# Fitting a nanobody to a hemipteran PX domain protein

How do you hold on to a surface where greasy and polar groups lie side by side? This site, on a PX domain-containing protein from Hemiptera, offered methionine, leucine and cysteine among glutamates, glutamine and arginine, many of them on strands. A binder had to cover the first kind without stranding the second.

The target sequence was: MSELCIPSYRLVQDSKPHYVYSVEVMNDCAQQRVEKRYSAFHSLHRELRKNFTTPAFPPKRVRCSQPKVLEQRRLGLERYLQTMMKFGPSRTQVLAFFRTSYNYRFSQK

The starting nanobody was: QVQLVETGGGLVQPGGSLRLSCTASGFTSFGYFSTWYRQAPGKQRELVAVINSGKGSTNYTDSVRGRFTISRDNTKNMVYLQMNSLKPEDTAVYYCNVGVSDSWGQGTQVTVSS

The two are predicted to dock like this:
């Protein structure tokens, strides 16, 4: 069995401030937490839709610094990925994106 | 910094019951998933049970469904595994996980033997 959630987001203060979303992924062998910004999820969506029918992907809206918009995006990304996790081939691609499906082990380089 | 302590294992006869406990310390909150894994000698670690902290939903590997029950007490930062109708095939070291991957305890041995 495999499950995924996006419990939170935070502001990253580096050379260009941006929000990242915390993704928790659990599979048969391991549990991982990975942070990704919106553009990374959008890239995953573009790859998935090449081979699969996808649910609606959260829109790229300006002014996403508002808490209401960030929370709506968090929930939308979570729902989207949980839906894609229900089908084996798309689940494999989602897990590969978060580096959990590759070998189902903790020994990553 | 994160410490996980599994307790409640032991030697039981087939058909018996055990309740495992997982105490977690050294972090501010549990992750979203709390899980029990087990590892038998010579085998890879396998998932046994999972509980979702937000929704409280549970899932189990097929070999334990209907016999094992995972639960979580958020006020005490504890995770439990109630194991009923134990079989020799359930013999393993049991591990909990309450956060992001690299935090494992020593586990607790469960031996089911007549």
């Amino acid at each position: 069995m495999s499950e995924l959630c996006i419990p939170s987001y935070r502001l990253v203060q580096d050379s260009k401030p941006h929000y990242v979303y915390s993704v928790e992924v659990m599979n048969d062998c391991a549990q991982q937490r990975v942070e990704k910004r919106y553009s990374a999820f959008h890239s995953l969506h573009r790859e998935l839709r090449k081979n699969f029918t996808t649910p609606a992907f959260p829109p790229k809206r300006v002014r996403c610094s508002q808490p209401k918009v960030l929370e709506q995006r968090r929930l939308g990304l979570e729902r989207y990925l949980q839906t894609m996790m229900k089908f084996g081939p798309s689940r494999t691609q989602v897990l590969a994106f978060f580096r959990t499906s590759y070998n189902y082990r903790f020994s990553q380089k | 910094q994160v410490q996980l302590v599994e307790t409640g294992g032991g030697l039981v006869q087939p058909g018996g019951s055990l309740r495992l406990s997982c105490t977690a310390s050294g972090f501010t909150s549990f992750g979203y998933f709390s899980t029990w894994y087990r590892q038998a000698p010579g085998k890879q670690r396998e998932l046994v049970a999972v509980i979702n902290s937000g929704k409280g939903s549970t899932n189990y590997t097929d070999s334990v469904r209907g016999r094992f029950t995972i639960s979580r007490d958020n006020t005490k930062n504890m995770v439990y595994l109630q194991m009923n109708s134990l079989k020799p095939e359930d013999t393993a070291v049991y591990y909990c996980n309450v956060g992001v991957s690299d935090s494992w305890g020593q586990g607790t041995q469960v031996t089911v033997s007549s």

Structures and outcomes alike came from calculations on modelled interfaces, with nothing measured in the laboratory. Numbering runs sequentially along each chain and follows no antibody scheme.

At the outset, the binder's Phe33, in CDR1, lay against the target's Glu3, Leu4, Cys5, Glu24 and Met26. CDR3 hydrogen-bonded to target Gln31, and framework residues reached target Met1, Met26 and Phe106. A script chose the substitutions, and each mutant was built on and compared with the best design so far, which I'll call the incumbent.

## Glycine in place of Tyr32

With glycine in place of the binder's Tyr32, in CDR1, predicted binding was improved. The tyrosine had rested on target Cys5 while making a backbone hydrogen bond to target Glu24. Glycine gave up the packing but kept the bond, and its neighbour Phe33 gained a backbone bond to Glu24 too. My inference is that losing the side chain let the loop settle against the target strand. This mutant became the incumbent.

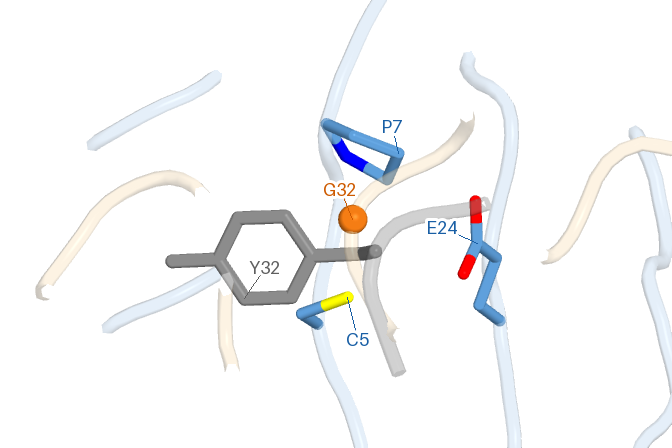
Glycine in place of Tyr32 near target Cys5, Pro7 and Glu24, with the old side chain gray, the new residue orange and target residues blue. Each close-up shows one of several predicted models, with close polar atoms joined by dashes; the description keeps to bonds found in a majority of the models.

## Arginine in place of Lys55

Arginine in place of Lys55, in the binder's CDR2, reduced predicted binding. The lysine had hydrogen-bonded to Gln82 on a target helix. Arginine lost that bond and brought its positive charge close to target Arg79. Swapping one base for another looks conservative, but the longer side chain probably traded an attraction for a repulsion. Lysine stayed.

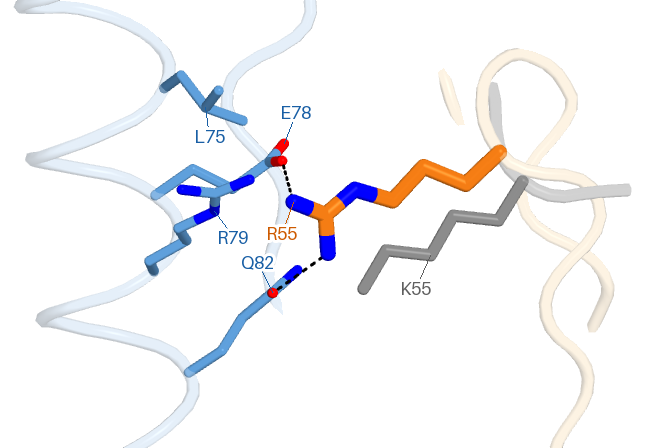
Arginine in place of Lys55, beside target Leu75, Glu78, Arg79 and Gln82.

## Asparagine in place of Gly32

Predicted binding was reduced by asparagine in place of the binder's Gly32. The new side chain packed on target Cys5 and Pro7, the backbone bond to target Glu24 survived, and binder Ser29 gained a hydrogen bond to target Arg33. But the binder's Phe33 lost its bond to Glu24, its Tyr37 lost one to the backbone of target Asn27, and its Asn97 came off target Gln31. Those losses apparently outweighed the gains.

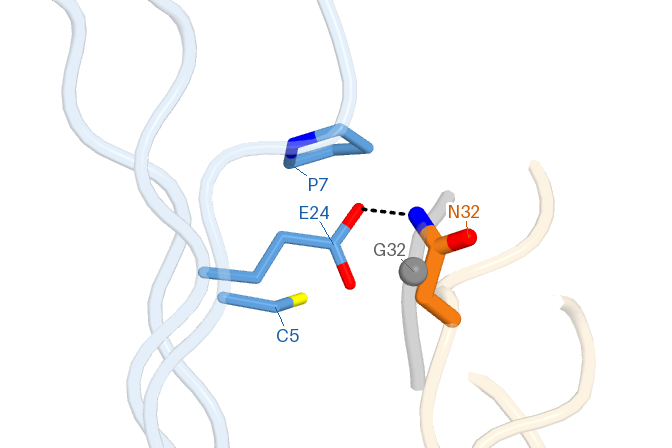
Asparagine in place of Gly32, with target Cys5, Pro7 and Glu24.

## Glutamate in place of Asn97

Glutamate in place of Asn97, in the binder's CDR3, greatly reduced predicted binding. The asparagine had packed against target Gln31, whereas the mutant could not be placed on the target with confidence. A longer, charged side chain may have been hard to accommodate where a small neutral amide had sat.

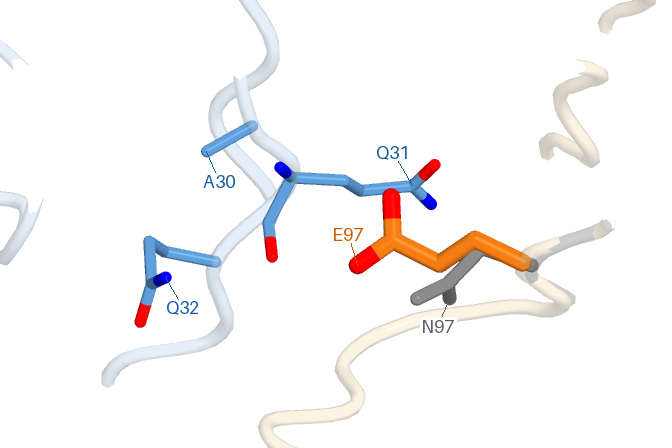
Glutamate in place of Asn97, laid onto the earlier design's pose, near target Ala30, Gln31 and Gln32.

## Leucine in place of Gly54

Leucine in place of Gly54, in the binder's CDR2, improved predicted binding. The glycine had made no consistent contact, while leucine reached target Cys5 and Pro7. Both offer nonpolar surface that suits an aliphatic side chain, and covering it from CDR2 seems to have left the CDR1 backbone undisturbed. The new incumbent carried Gly32 and Leu54.

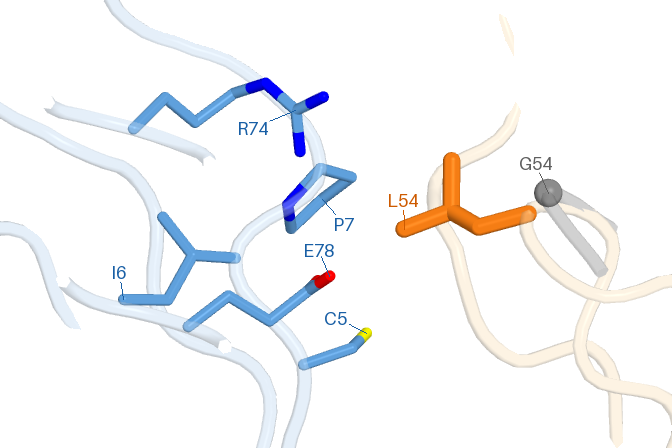
Leucine in place of Gly54, among target Cys5, Ile6, Pro7, Arg74 and Glu78.

## Histidine in place of Gly32

With histidine in place of the binder's Gly32, predicted binding was sharply reduced. Histidine kept the backbone bond to target Glu24, added another hydrogen bond to it, and packed on both Glu24 and Pro7. Binder Val100 also gained packing on target Glu24 and Arg33. Yet three binder residues lost hydrogen bonds: Phe33 to target Glu24, Thr35 to target Gln31, and Tyr37 to the backbone of target Ala30. So a residue can look comfortable locally while, it seems, unsettling the rest of the interface.

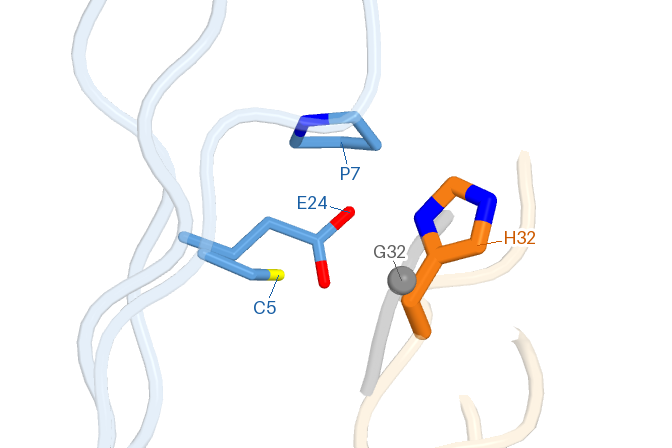
Histidine in place of Gly32, alongside target Cys5, Pro7 and Glu24.

## Glutamate in place of Phe30

Glutamate in place of Phe30, in the binder's CDR1, left predicted binding reduced. The phenylalanine had no lasting contact with the target, and glutamate only grazed target Ser8. The contacts don't explain this result, although the ring may have helped support the loop.

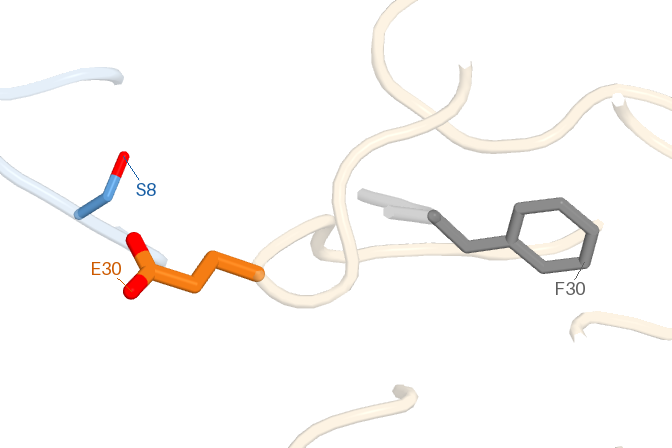
Glutamate in place of Phe30 near target Ser8, with the old binder laid onto the new pose.

## Phenylalanine in place of Leu54

Predicted binding was reduced when the binder had phenylalanine in place of Leu54. Leucine had covered target Cys5 and Pro7, but the ring reached only Pro7. Both side chains are hydrophobic, so shape probably mattered, with the branched chain fitting this patch better than a flat ring. Leucine was kept.

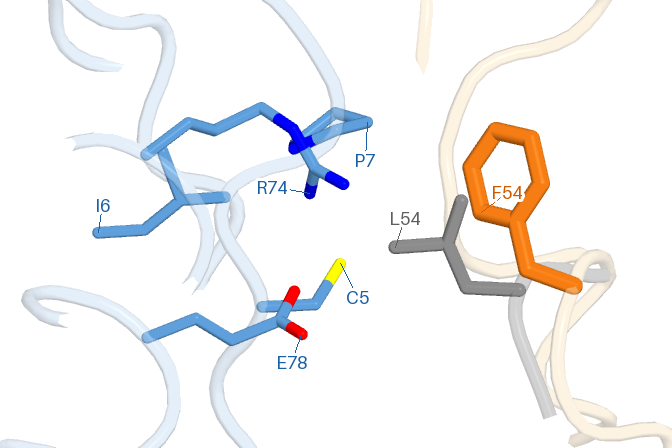
Phenylalanine in place of Leu54, with target Cys5, Ile6, Pro7, Arg74 and Glu78.

## Proline in place of Gly32

Proline in place of the binder's Gly32 reduced predicted binding severely. Glycine had made a backbone hydrogen bond to target Glu24, and with proline no reliable complex emerged. Proline lacks a backbone NH and restricts how the chain can turn, and either feature could have spoiled this loop's approach.

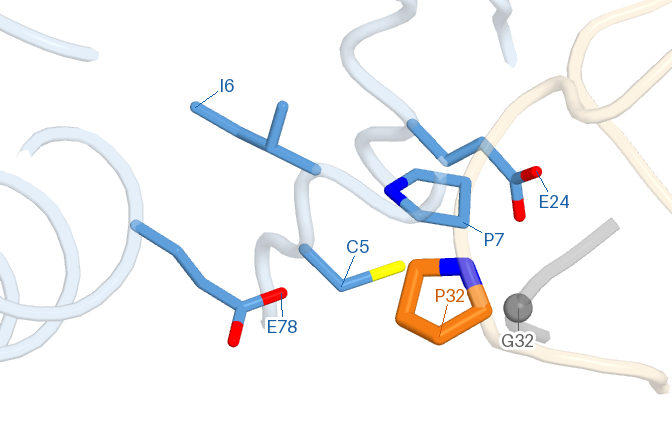
Proline in place of Gly32, laid onto the earlier design's pose, near target Cys5, Ile6, Pro7, Glu24 and Glu78.

## Aspartate in place of Asn97

Aspartate in place of the binder's Asn97 gave reduced predicted binding. Like asparagine, it packed on target Gln31, but binder Tyr37 lost its own packing there. Aspartate is nearly the same size as asparagine, which points to the negative charge or the missing amide donor. Glutamate shared both features, and its extra length may explain its larger penalty.

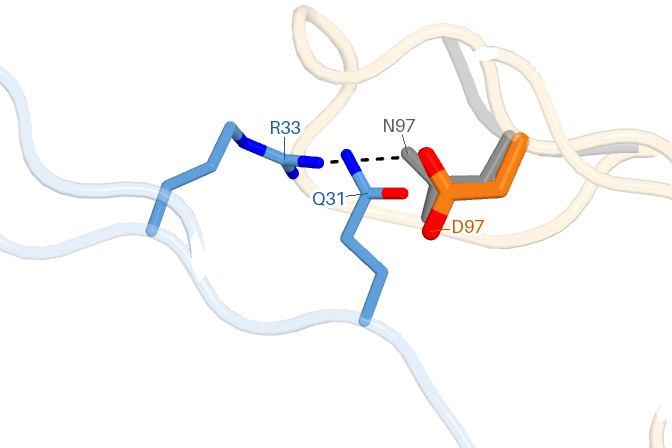
Aspartate in place of Asn97, beside target Gln31 and Arg33.

## Tryptophan in place of Phe33

Tryptophan in place of the binder's Phe33 greatly reduced predicted binding. Remember how much that phenylalanine did: it lay against target Glu3, Leu4, Cys5, Glu24 and Met26, with backbone bonds to target Glu24 and Gln31. The mutant had no trustworthy binding arrangement, plausibly because the double ring was too large for so enclosed a spot.

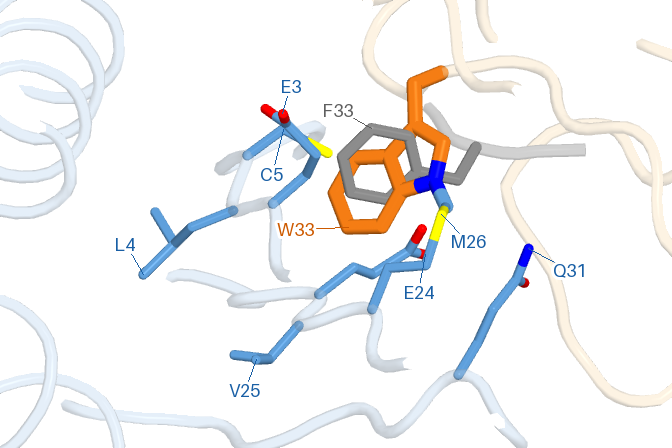
Tryptophan in place of Phe33, among target Glu3, Leu4, Cys5, Glu24, Val25, Met26 and Gln31.

## Methionine in place of Gly32

Predicted binding was heavily reduced with methionine in place of the binder's Gly32. Where glycine had held target Glu24 through its backbone, the mutant's placement was uncertain. Tyrosine, asparagine, histidine, proline and now methionine had all fared worse than glycine. The penalty did not simply follow size, so I suspect the loop needed glycine's backbone freedom as well as its compactness.

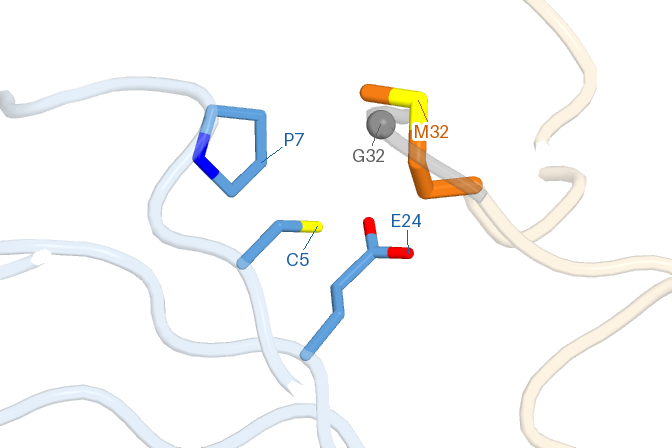
Methionine in place of Gly32, near target Cys5, Pro7 and Glu24.

## Tyrosine in place of Phe33

Tyrosine in place of the binder's Phe33 reduced predicted binding drastically. Phenylalanine's broad contact, from target Glu3 to Met26, gave way to a complex that could not be modelled confidently. The only addition was a hydroxyl. Taken with tryptophan, this suggested a snug site with little room for extra bulk or a polar group.

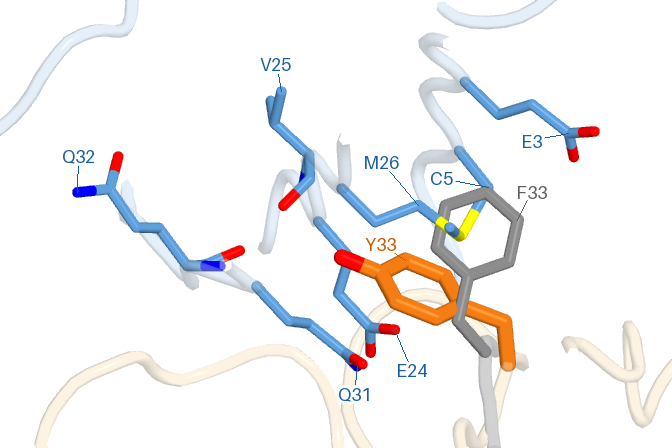
Tyrosine in place of Phe33, laid onto the earlier design's pose, with target Glu3, Cys5, Glu24, Val25, Met26, Gln31 and Gln32.

## Arginine in place of Gly31

With arginine in place of Gly31, in the binder's CDR1, predicted binding was improved. Glycine had brushed target Glu24, and arginine merely brushed target Pro7, but the whole binder shifted. Its Tyr37 gained a hydrogen bond to target Gln31, and both Tyr37 and Arg45 packed on target Phe106. Meanwhile binder Gly32 lost its backbone bond to Glu24, and binder Phe33 and Thr35 lost their bonds to Gln31.

The benefit may have come from this repositioning, since arginine's own contact explains little. The incumbent now carried Arg31, Gly32 and Leu54.

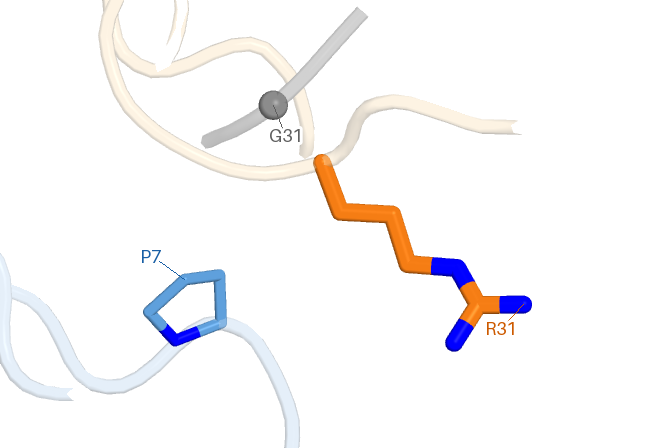
Arginine in place of Gly31 near target Pro7, with the old binder laid onto the new pose.

## Serine in place of Asn52

Serine in place of Asn52, in the binder's CDR2, reduced predicted binding by a wide margin. The asparagine had only skimmed target Cys5, yet the mutant found no convincing position on the target. So faint a contact cannot account for that, and perhaps the amide helped hold CDR2 in shape.

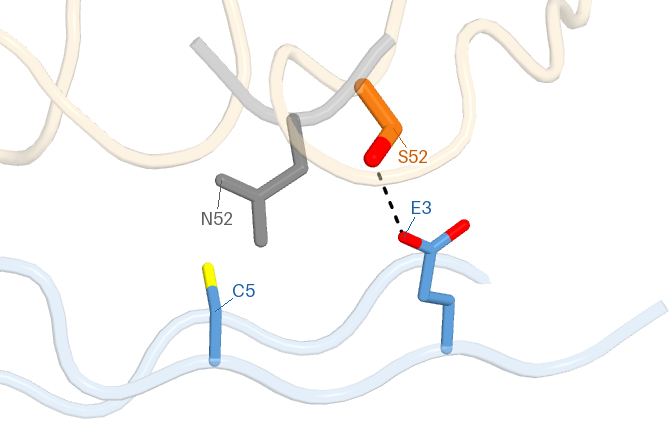
Serine in place of Asn52, with target Glu3 and Cys5.

## Tyrosine in place of Gly99

Predicted binding was greatly reduced by tyrosine in place of Gly99, in the binder's CDR3. Glycine had made a backbone hydrogen bond to target Arg33, whereas the mutant yielded no dependable model of the complex. Backbone bonds require a close approach, which a large ring could well have obstructed.

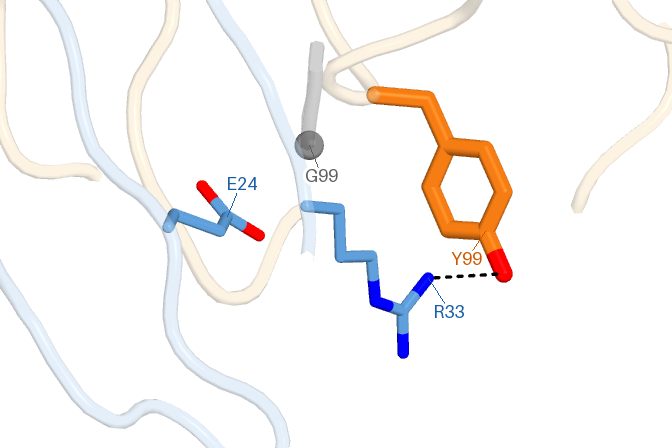
Tyrosine in place of Gly99, beside target Glu24 and Arg33.

## Glutamate in place of Arg31

Glutamate in place of the binder's Arg31 reduced predicted binding. Like arginine, it lightly touched target Pro7, and it also grazed target Ser8. The binder moved again: its Phe33 and Thr35 regained bonds to target Gln31, and its Tyr37 bonded to the backbone of target Asn27. However, Tyr37 lost its bond to Gln31 and its packing on target Phe106, while binder Val50 left target Glu3. This position seemed to act through the overall placement, possibly by way of charge. Arginine stayed.

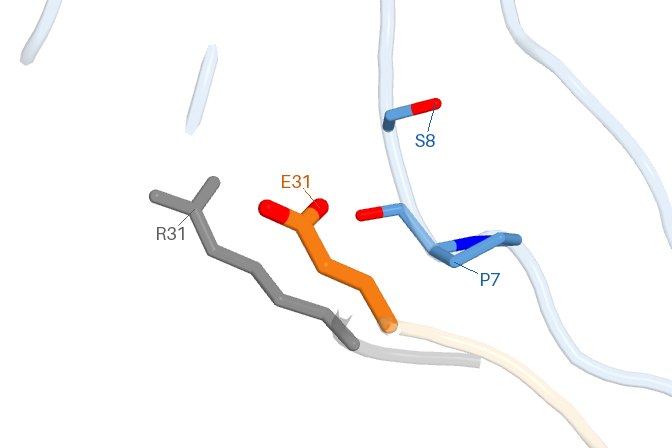
Glutamate in place of Arg31, near target Pro7 and Ser8.

## What this target wants from a binder

The best design combined arginine in place of Gly31, glycine in place of Tyr32 and leucine in place of Gly54. Its predicted binding was greatly improved over the start, although confidence in the modelled interface was only moderate.

Its sequence was: QVQLVETGGGLVQPGGSLRLSCTASGFTSFRGFSTWYRQAPGKQRELVAVINSLKGSTNYTDSVRGRFTISRDNTKNMVYLQMNSLKPEDTAVYYCNVGVSDSWGQGTQVTVSS

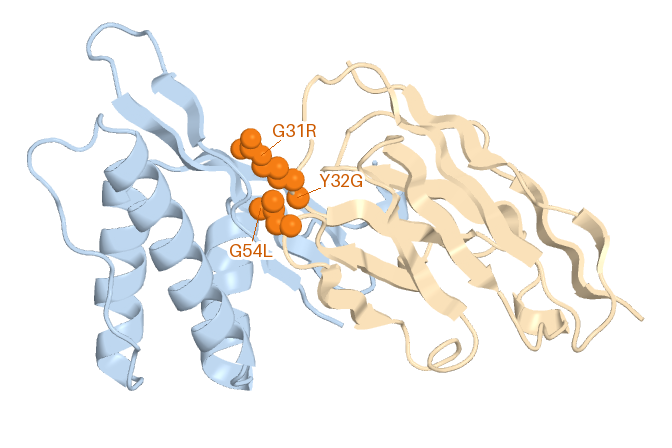
The whole final complex, with the target pale blue, the binder pale orange and the side chains that differ from the start as orange spheres.

The predictions favored phenylalanine at binder position 33, covering target Glu3, Leu4, Cys5, Glu24 and Met26. Around it, the binder's Thr35, Leu47 and Val50 also covered Met26, and its Asn59 met target Met1 and Glu3. Binder Tyr37, Arg45 and Trp104 gathered on target Phe106, and binder Val100 lay against target Glu24 and Gln31 through Arg33. Of these binder positions, only 33 was varied.

For polar contacts, the predictions favored the binder's Lys55, which finally paired with target Glu78 and Gln82, and its Gly99, whose backbone bonded to target Arg33. In the binder's loops they also favored arginine at 31, glycine at 32, phenylalanine at 30, asparagine at 52 and 97, and leucine at 54, although Leu54 was not among the final model's main contacts.

They disfavored every side chain tried at binder position 32, a larger or more polar ring at 33, an aromatic at 54 or 99, serine at 52, arginine at 55, and acids at 30, 31 and 97. Overall, the predictions favored a closely fitted aromatic centre, with loops free to bring their backbones up to the target's strands.